# Side-chain changes in a nanobody against an Aquimonas anti-anti-sigma factor

The site considered here, on the anti-anti-sigma regulatory factor (antagonist of anti-sigma factor) from Aquimonas, poses a problem of mixed chemistry. An N-terminal strand offers backbone hydrogen bonds, while the neighbouring helix sets leucines among polar and charged side chains. A binder has to cover the nonpolar surface without leaving polar groups unpartnered. All structures and binding outcomes below are computed predictions rather than measurements.

Target sequence: MSTIQIPEDLGIEAAEPLLEQLRGLAKGKKPLKLDGSKVSRLHAASLQVLAALVLQRRGAGLETQIENPSDEFKAAARISGLGGLFGWSSP

Starting nanobody, 124 residues: QVQLQESGGGLVQAGGSLRLSCTVSGRTGRNYLLGWFRQAAGKGREFVAAMFWEIGMTYHTDSVKGRFTISKDSAKNTMYLQMNSLKPEDTAVYYCAHTDSAEDYDDPDNYDNWGQGTQVTVSS

Predicted structure:
Amino acid sequence: MSTIQIPEDLGIEAAEPLLEQLRGLAKGKKPLKLDGSKVSRLHAASLQVLAALVLQRRGAGLETQIENPSDEFKAAARISGLGGLFGWSSP
Amino acid sequence: QVQLQESGGGLVQAGGSLRLSCTVSGRTGRNYLLGWFRQAAGKGREFVAAMFWEIGMTYHTDSVKGRFTISKDSAKNTMYLQMNSLKPEDTAVYYCAHTDSAEDYDDPDNYDNWGQGTQVTVSS
């Protein structure tokens, strides 16, 4: 099993291409793991796209995790109330 | 029409490094997937790594993670595969491939366009 690396910069201009790419990934049947460790710039729109991916796949019973979130990623998720969705409640 | 050309293959000793290039031409959009596959003699094509071009999301299969790094140069429409700590089992013809679909990024049948391949040989 391998992990998809989320890029460092997910500013507002990234939200549309991210959504288009993730629509394809959302349909995949294999477990999906994404690595959030490099994320340093994360616009709310891009965050919502990632949340939608997780919600859609889990609603279909498909394993989906965003792992190793950066401090910036965790902070954005906390402010938006999404920390529970991503499973990031620790230190 | 999308056309792909690989370069950078060659003979190298175990522990050595090579950098493969894949130049893309004929592309009109920007939101697509490029993959690296390899085929050892007598075997099927094996997924190595992929890059979602526009946003730069990347994936590496477990056997090469930490040793191979995919990257790009948008000005040159070129994807790279930096291969470090090469092992004899990495010996194969390496192909780059293109698709507008991200659904099955690790499945060679998902890719629509292929380069001609470049031979990488790692001696022990």
């Amino acid at each position: 099993m391998s992990t998809i690396q989320i890029p460092e910069d997910l500013g507002i201009e990234a939200a549309e291409p991210l959504l288009e790419q993730l629509r394809g990934l959302a349909k995949g049947k294999k477990p999906l793991k994404l690595d959030g460790s490099k994320v340093s710039r994360l616009h709310a729109a891009s965050l919502q796209v990632l949340a939608a991916l997780v919600l859609q796949r889990r609603g279909a019973g498909l394993e989906t995790q965003i792992e190793n979130p950066s401090d910036e990623f965790k902070a954005a998720a906390r402010i938006s109330g999404l920390g529970g969705l991503f499973g990031w409640s620790s230190p | 029409q999308v056309q792909l050309q690989e370069s950078g293959g060659g003979l190298v000793q175990a522990g050595g490094s090579l950098r493969l290039s894949c130049t893309v031409s004929g592309r009109t959009g920007r939101n697509y997937l490029l993959g690296w596959f390899r085929q050892a003699a007598g075997k099927g094509r094996e997924f190595v790594a992929a890059m979602f071009w526009e946003i730069g999301m990347t994936y590496h299969t477990d056997s090469v993670k930490g040793r191979f790094t995919i990257s790009k140069d948008s000005a040159k429409n070129t994807m790279y595969l930096q291969m470090n700590s090469l092992k004899p089992e990495d010996t194969a013809v390496y192909y780059c491939a293109h698709t507008d679909s991200a659904e099955d990024y690790d499945d060679p049948d998902n890719y629509d366009n292929w380069g001609q391949g470049t031979q990488v040989t790692v001696s022990s």

Numbering is sequential along each chain, and residues belong to the nanobody unless assigned to the target. Each design is made from, and compared with, the best so far, called the working design.

## Design 1: Y to G at position 32, M to V at position 57

Following these changes, in CDR1 and CDR2 respectively, the target is predicted to be bound far worse than by the starting nanobody. Y32 only grazes target Q21, whereas M57 lies against target I4, P7 and L22. The variant yields no reliable complex. Valine may lack the reach of methionine, or glycine may loosen CDR1. Neither change is kept.

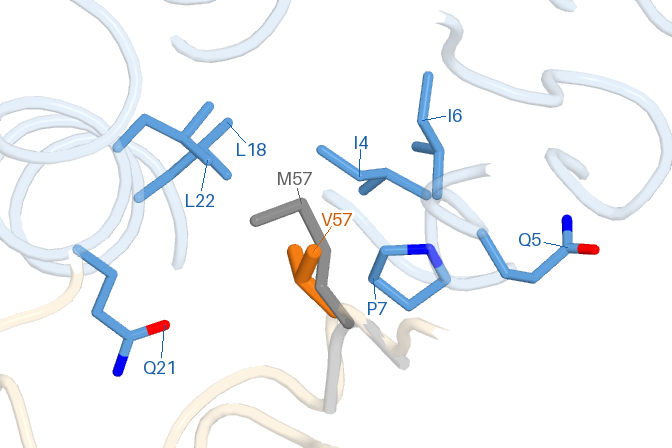
M to V at position 57 near target I4, P7 and L22, with the old side chain gray, the new one orange and target residues blue. In every panel, a dashed line is a polar contact in that particular model; the text follows the consensus of the predictions, so the two can differ.

## Design 2: F to N at position 52

When F to N at position 52 is applied, predicted contact with the target strengthens greatly. In CDR2, F52 rests against target Q21 and L25, but its ring cannot pair with the glutamine amide. N52 does hydrogen-bond to Q21. Y59 now bonds to Q21 too and covers target L25, although some contacts with target S2 are lost. A small polar residue probably both satisfies the glutamine and makes room for the tyrosine. This becomes the working design.

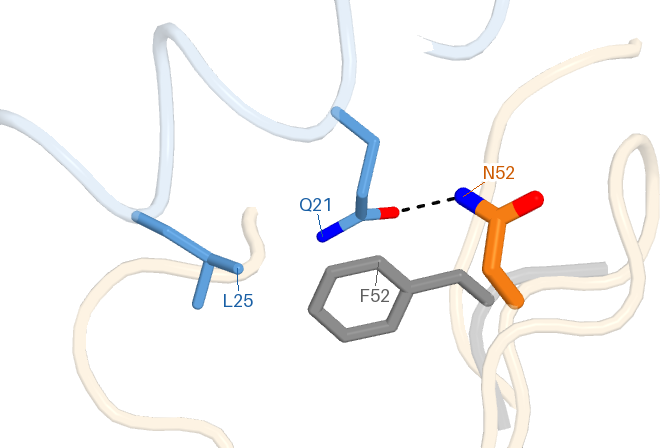
F to N at position 52, with target Q21 and L25.

## Design 3: I to V at position 55, Y to D at position 105

It would seem that these changes leave predicted affinity much lower. In CDR2, I55 touches target P17, L18 and Q21, of which valine retains only L18. In CDR3, Y105 covers target S2, I4 and L25, while aspartate merely brushes S2. Putting a short, charged group where a ring covers nonpolar surface is a plausible cost, though its share is uncertain. Both changes are dropped.

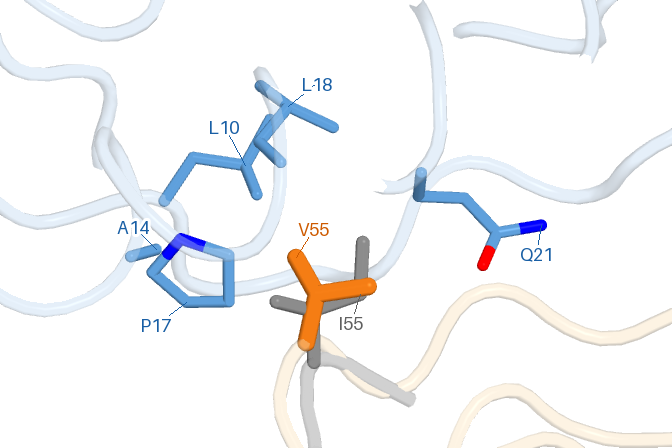
I to V at position 55, with target P17, L18 and Q21.

## Design 4: Y to H at position 59, A to P at position 102

Following this pair of changes, the target is expected to be bound far worse than by the working design. H59, in CDR2, preserves the tyrosine's contact with target I4 and hydrogen bond to Q21, but loses L25. P102, in CDR3, adds target E20 to the alanine's contact with Q21, while E103 leaves target K27. Either the smaller ring or the rigid proline could be responsible, and neither is retained.

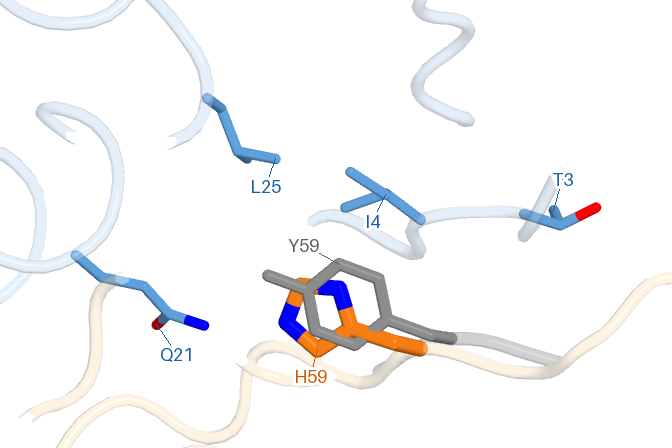
Y to H at position 59, with target I4, Q21 and L25.

## Design 5: A to S at position 102

When A to S at position 102 is applied, modelled contact with the target persists essentially unchanged. Serine stays against target Q21 and adds a hydrogen bond to the backbone of target E20. That bond may only repay the cost of taking the hydroxyl out of water. The working design keeps alanine.

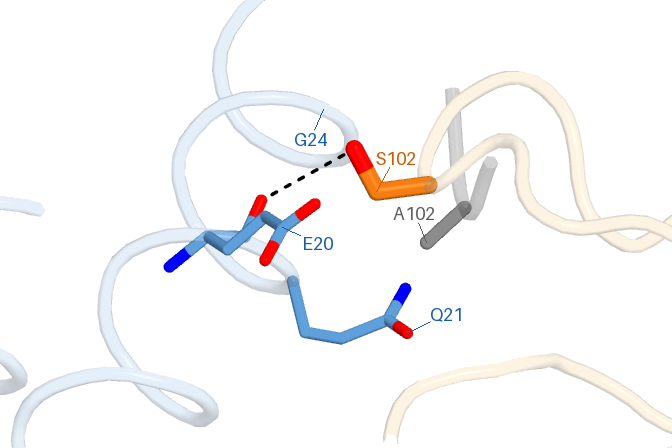
A to S at position 102 near target E20, Q21 and G24, with the old binder laid onto the new pose.

## Design 6: N to D at position 52, D to G at position 106

These changes appear to leave predicted affinity where it was. D52 touches and hydrogen-bonds to target Q21 as asparagine does, although Y59 loses its own bond to that residue. G106, in CDR3, gives up the aspartate's salt bridge to target K30. Unless the effects cancel, either small polar residue suits position 52 and the salt bridge adds little. Neither change is carried forward.

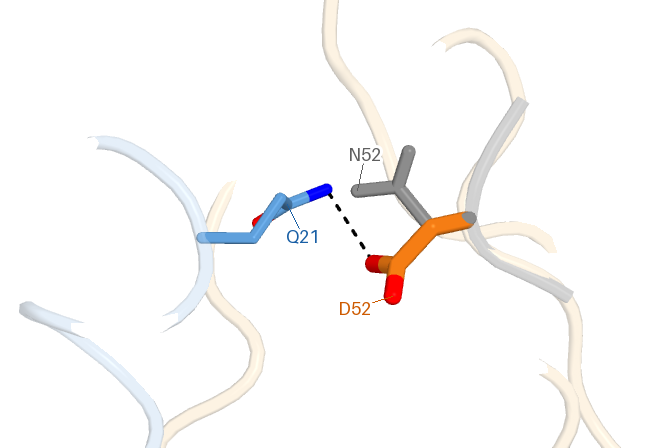
N to D at position 52, with target Q21.

## Design 7: Y to H at position 59

Following Y to H at position 59 alone, the target is predicted to be bound far worse, and no reliable complex emerges. Tyrosine spans target I4 and L25 while hydrogen-bonding to Q21. The shorter, more polar histidine probably cannot fill both roles, which could account for design 4 without invoking proline. Y59 stays.

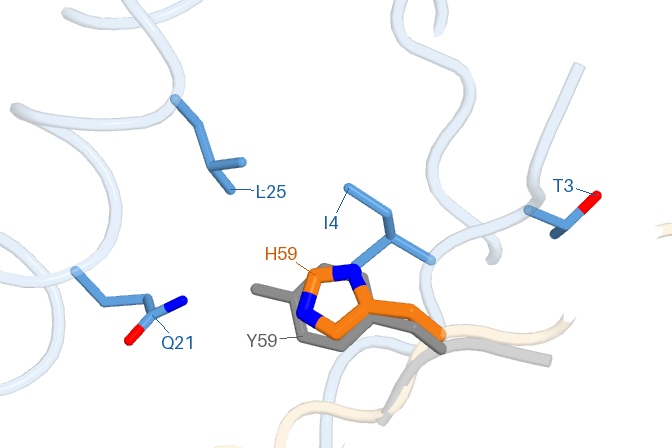
Y to H at position 59, with target T3, I4, Q21 and L25.

## Design 8: R to S at position 30, D to E at position 100

When these changes are applied to CDR1 and CDR3, computed contact with the target strengthens. Neither position touches the target consistently, before or after, so the contacts do not explain the gain. An indirect effect on loop shape or charge is possible. Both changes enter the working design.

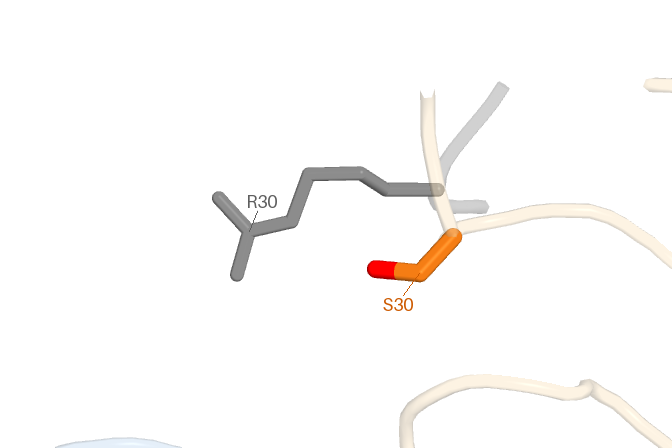
R to S at position 30, with no target residue close enough to be drawn.

## Design 9: L to F at position 33, Y to W at position 59

It would seem that these two enlargements leave predicted affinity much lower. L33, in CDR1, only skims target Q21, while Y59 meets target I4, Q21 and L25. The variant has no dependable binding arrangement. Tryptophan lacks the tyrosine hydroxyl and may be too broad, but phenylalanine could also crowd the loops. Both are discarded.

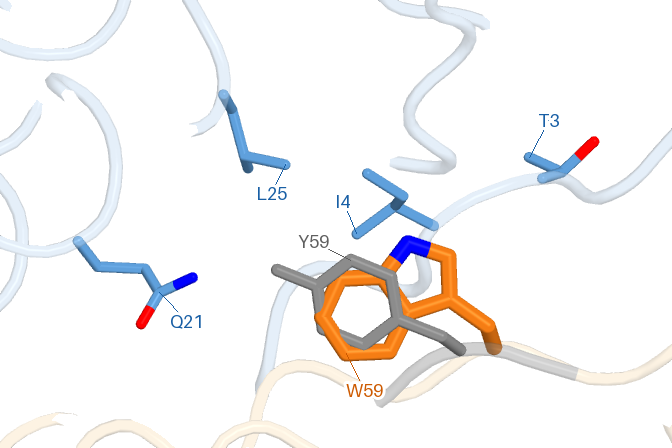
Y to W at position 59, with target I4, Q21 and L25.

## Design 10: I to V at position 55, E to N at position 103

Following these changes, the target is expected to be bound far worse than by the working design. Unlike isoleucine, V55 misses target Q21, though it retains P17 and L18. In CDR3, E103 lies against target G24 and K27, whereas asparagine only grazes G24 and L25. Losing a long acidic side chain beside a lysine may matter, but this pair does not isolate the effect. The working design stands.

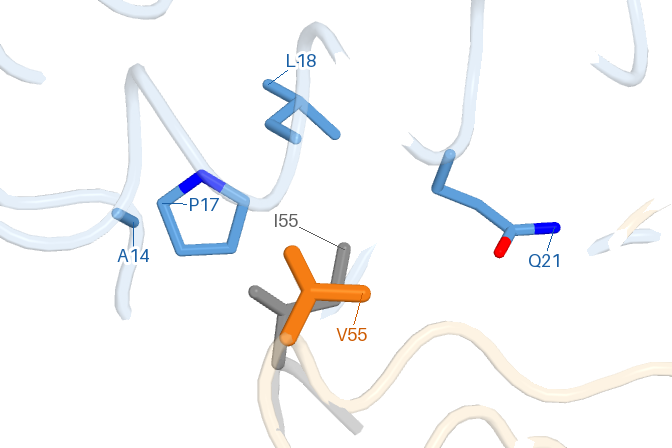
I to V at position 55, with target A14, P17, L18 and Q21.

## Design 11: M to I at position 57, E to R at position 103

When these changes are applied, modelled contact with the target weakens sharply. M57 touches target I4, I6, P7 and L22, but the branched isoleucine loses them all and meets Q21 instead. R103 still touches target G24, yet brings a positive charge close to K27. Poorer nonpolar fit and charge repulsion may both contribute. Neither change is kept.

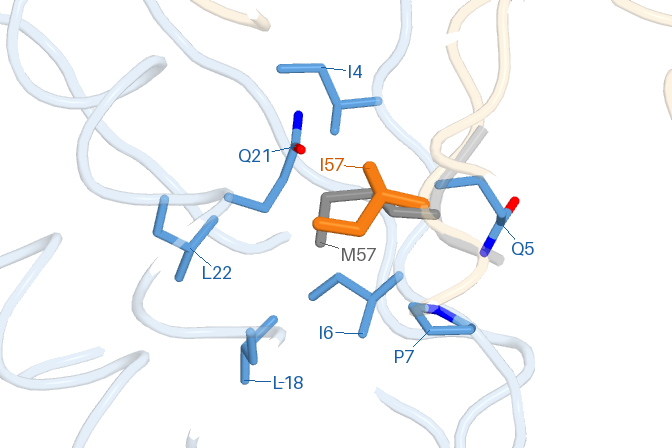
M to I at position 57, with target I4, I6, P7, Q21 and L22.

## Design 12: E to A at position 54, E to S at position 103

Removing these two acids seems to leave predicted affinity lower. A54, in CDR2, preserves the glutamate's contact with target P17. S103 keeps target G24 but no longer reaches K27, and both N52 and I55 lose packing against target Q21. The result again suggests a role for E103, though position 54 may share in the loss. Both glutamates stay.

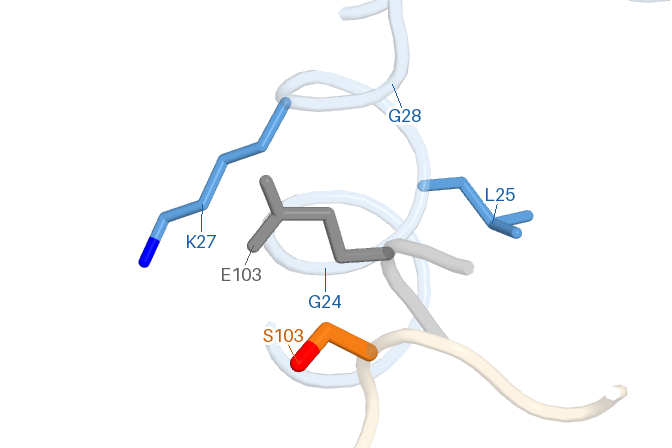
E to S at position 103, with target G24 and K27.

## Design 13: I to T at position 55, D to N at position 106

Following these changes, the target is predicted to be bound far worse. T55 keeps target P17 and Q21, adding a hydrogen bond to the latter, but loses the isoleucine's contact with L18. N106 forfeits the salt bridge to target K30 and only brushes S2. Since design 6 tolerates losing that bridge, a polar threonine beside the leucine is the likelier cause. Both changes are dropped.

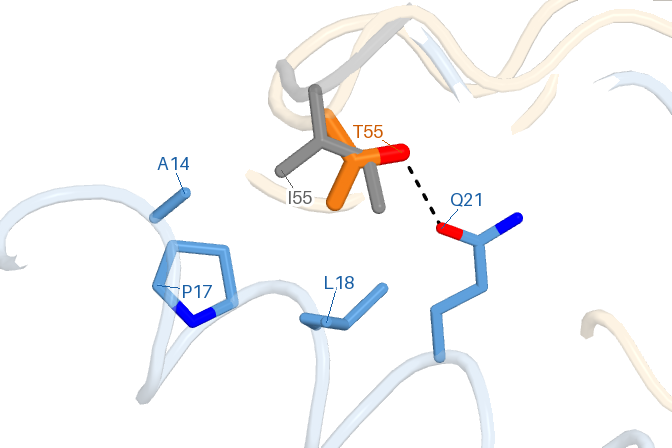
I to T at position 55, with target P17, L18 and Q21.

## Design 14: T to Q at position 58

When T to Q at position 58 is applied, predicted contact with the target remains about the same. This CDR2 residue hydrogen-bonds to target Q5 backbone to backbone, which either amino acid can do. I55 loses target Q21 and framework K65 loses a bond to target T3, at no evident cost. Threonine is retained.

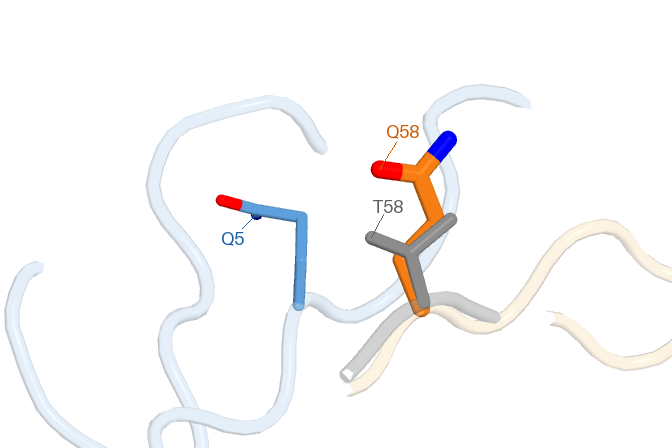
T to Q at position 58, with target Q5.

## Design 15: A to L at position 102, Y to I at position 105

It would seem that these CDR3 changes leave predicted affinity higher. Where alanine touches target Q21 and L25, L102 lies against E20 and Q21 and hydrogen-bonds to Q21 through its own backbone. I105 keeps the tyrosine's contact with target L25 and exchanges S2 for M1. Y59 and framework F47 also meet target M1, and framework H60 pairs with the backbone of target S2. Better coverage of the helix or the N-terminus could explain the gain. Both changes join the working design.

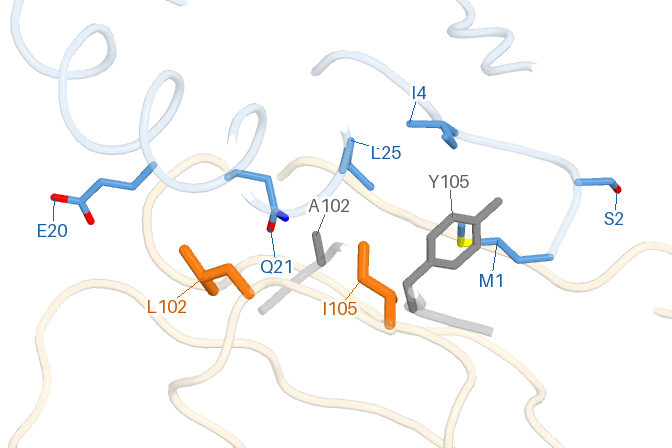
A to L at position 102 and Y to I at position 105, with target M1, S2, E20, Q21 and L25.

## Design 16: I to V at position 55

Following I to V at position 55 alone, the target is expected to be bound about as well as by the working design. Valine gives up target Q21 but keeps P17 and L18, while M57 loses target I4 and I6. This tolerance suggests that the accompanying changes drive the losses in designs 3 and 10, although the background now differs. Isoleucine remains.

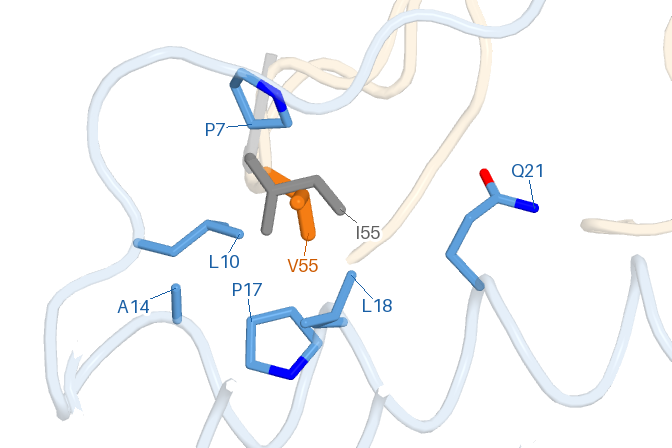
I to V at position 55, with target P7, P17, L18 and Q21.

## Design 17: M to W at position 57

When M to W at position 57 is applied, computed contact with the target weakens greatly. Tryptophan keeps the methionine's contacts with target I4, I6 and P7 and extends to L18, L22, L34 and L50. However, Y59 loses target M1 and L25, and F47 loses M1. The bulky ring may wedge between strand and helix, displacing the surrounding interface despite touching more residues. M57 stays.

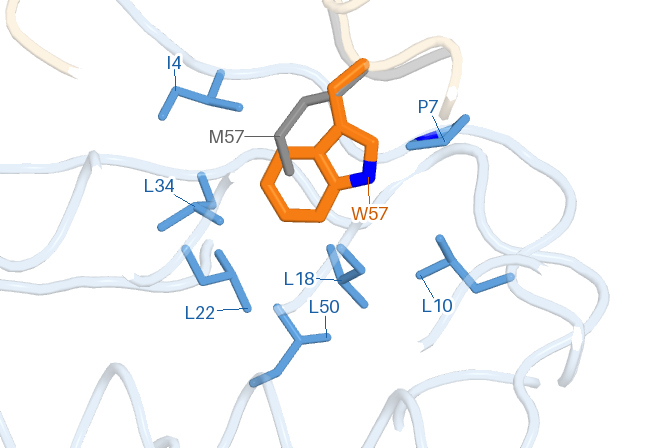
M to W at position 57, with target I4, P7, L18, L22, L34 and L50.

## Design 18: G to S at position 56, I to Y at position 105

These changes appear to leave predicted affinity where it was. In CDR2, glycine and serine alike only graze target P7. Y105 keeps target L25 and trades M1 for S2, while framework D62 replaces F47 and Y59 against target M1. Either residue seems acceptable at position 105, which hints, without proof, that L102 supplies the gain in design 15. Neither change is adopted.

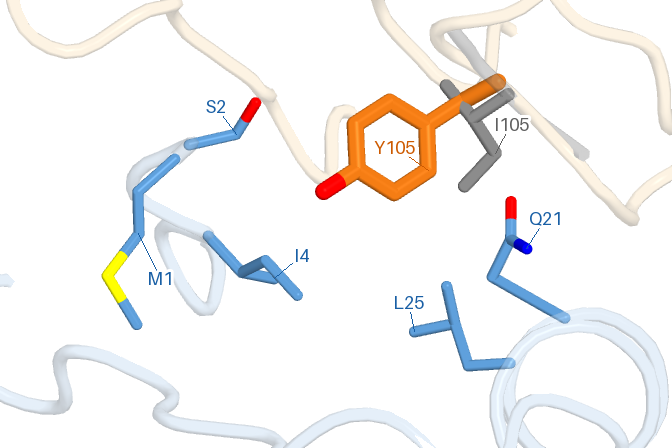
I to Y at position 105, with target M1, S2 and L25.

## The final design

Design 15 is the best overall, with a confidently modelled interface and far better predicted binding than the starting nanobody. It carries R to S at position 30, F to N at position 52, D to E at position 100, A to L at position 102 and Y to I at position 105.

Final sequence: QVQLQESGGGLVQAGGSLRLSCTVSGRTGSNYLLGWFRQAAGKGREFVAAMNWEIGMTYHTDSVKGRFTISKDSAKNTMYLQMNSLKPEDTAVYYCAHTESLEDIDDPDNYDNWGQGTQVTVSS

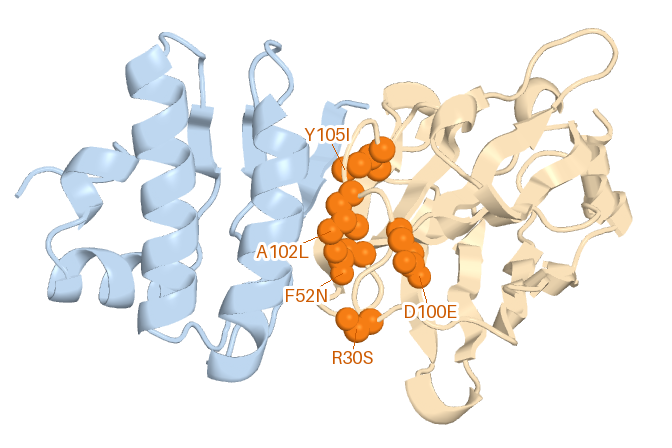
The final complex, with the target pale blue, the binder pale orange and side chains that differ from the start as orange spheres.

## What the target asks of a binder

The predictions favor an interface organized around target Q21. Position 52 suits a small hydrogen-bonding residue, asparagine or apparently aspartate, in place of phenylalanine. Position 59 favors tyrosine, which bonds to Q21 while covering target I4 and L25. Leucine at position 102 belongs to a favorable pair of changes and lies against target E20 and Q21.

Around this centre, they favor nonpolar side chains of suitable shape: flexible methionine at position 57 against target I4, I6 and P7, isoleucine or valine at 55 against target P17 and L18, and isoleucine or tyrosine at 105 over target L25. Glutamate at 103 appears useful, forming a salt bridge to target K27 in the final model. Positions 58 and 60 bind the target's N-terminal strand through their backbones, and the side chain at 58 seems to matter little.

The clearest changes to avoid are histidine at 59 and tryptophan at 57, each predicted to be very costly alone. Evidence from paired changes also argues against tryptophan at 59, branched residues at 57, threonine at 55, aspartate at 105 and loss of the acid at 103. Throughout, the predictions favor matching shape and polarity over simply adding contacts.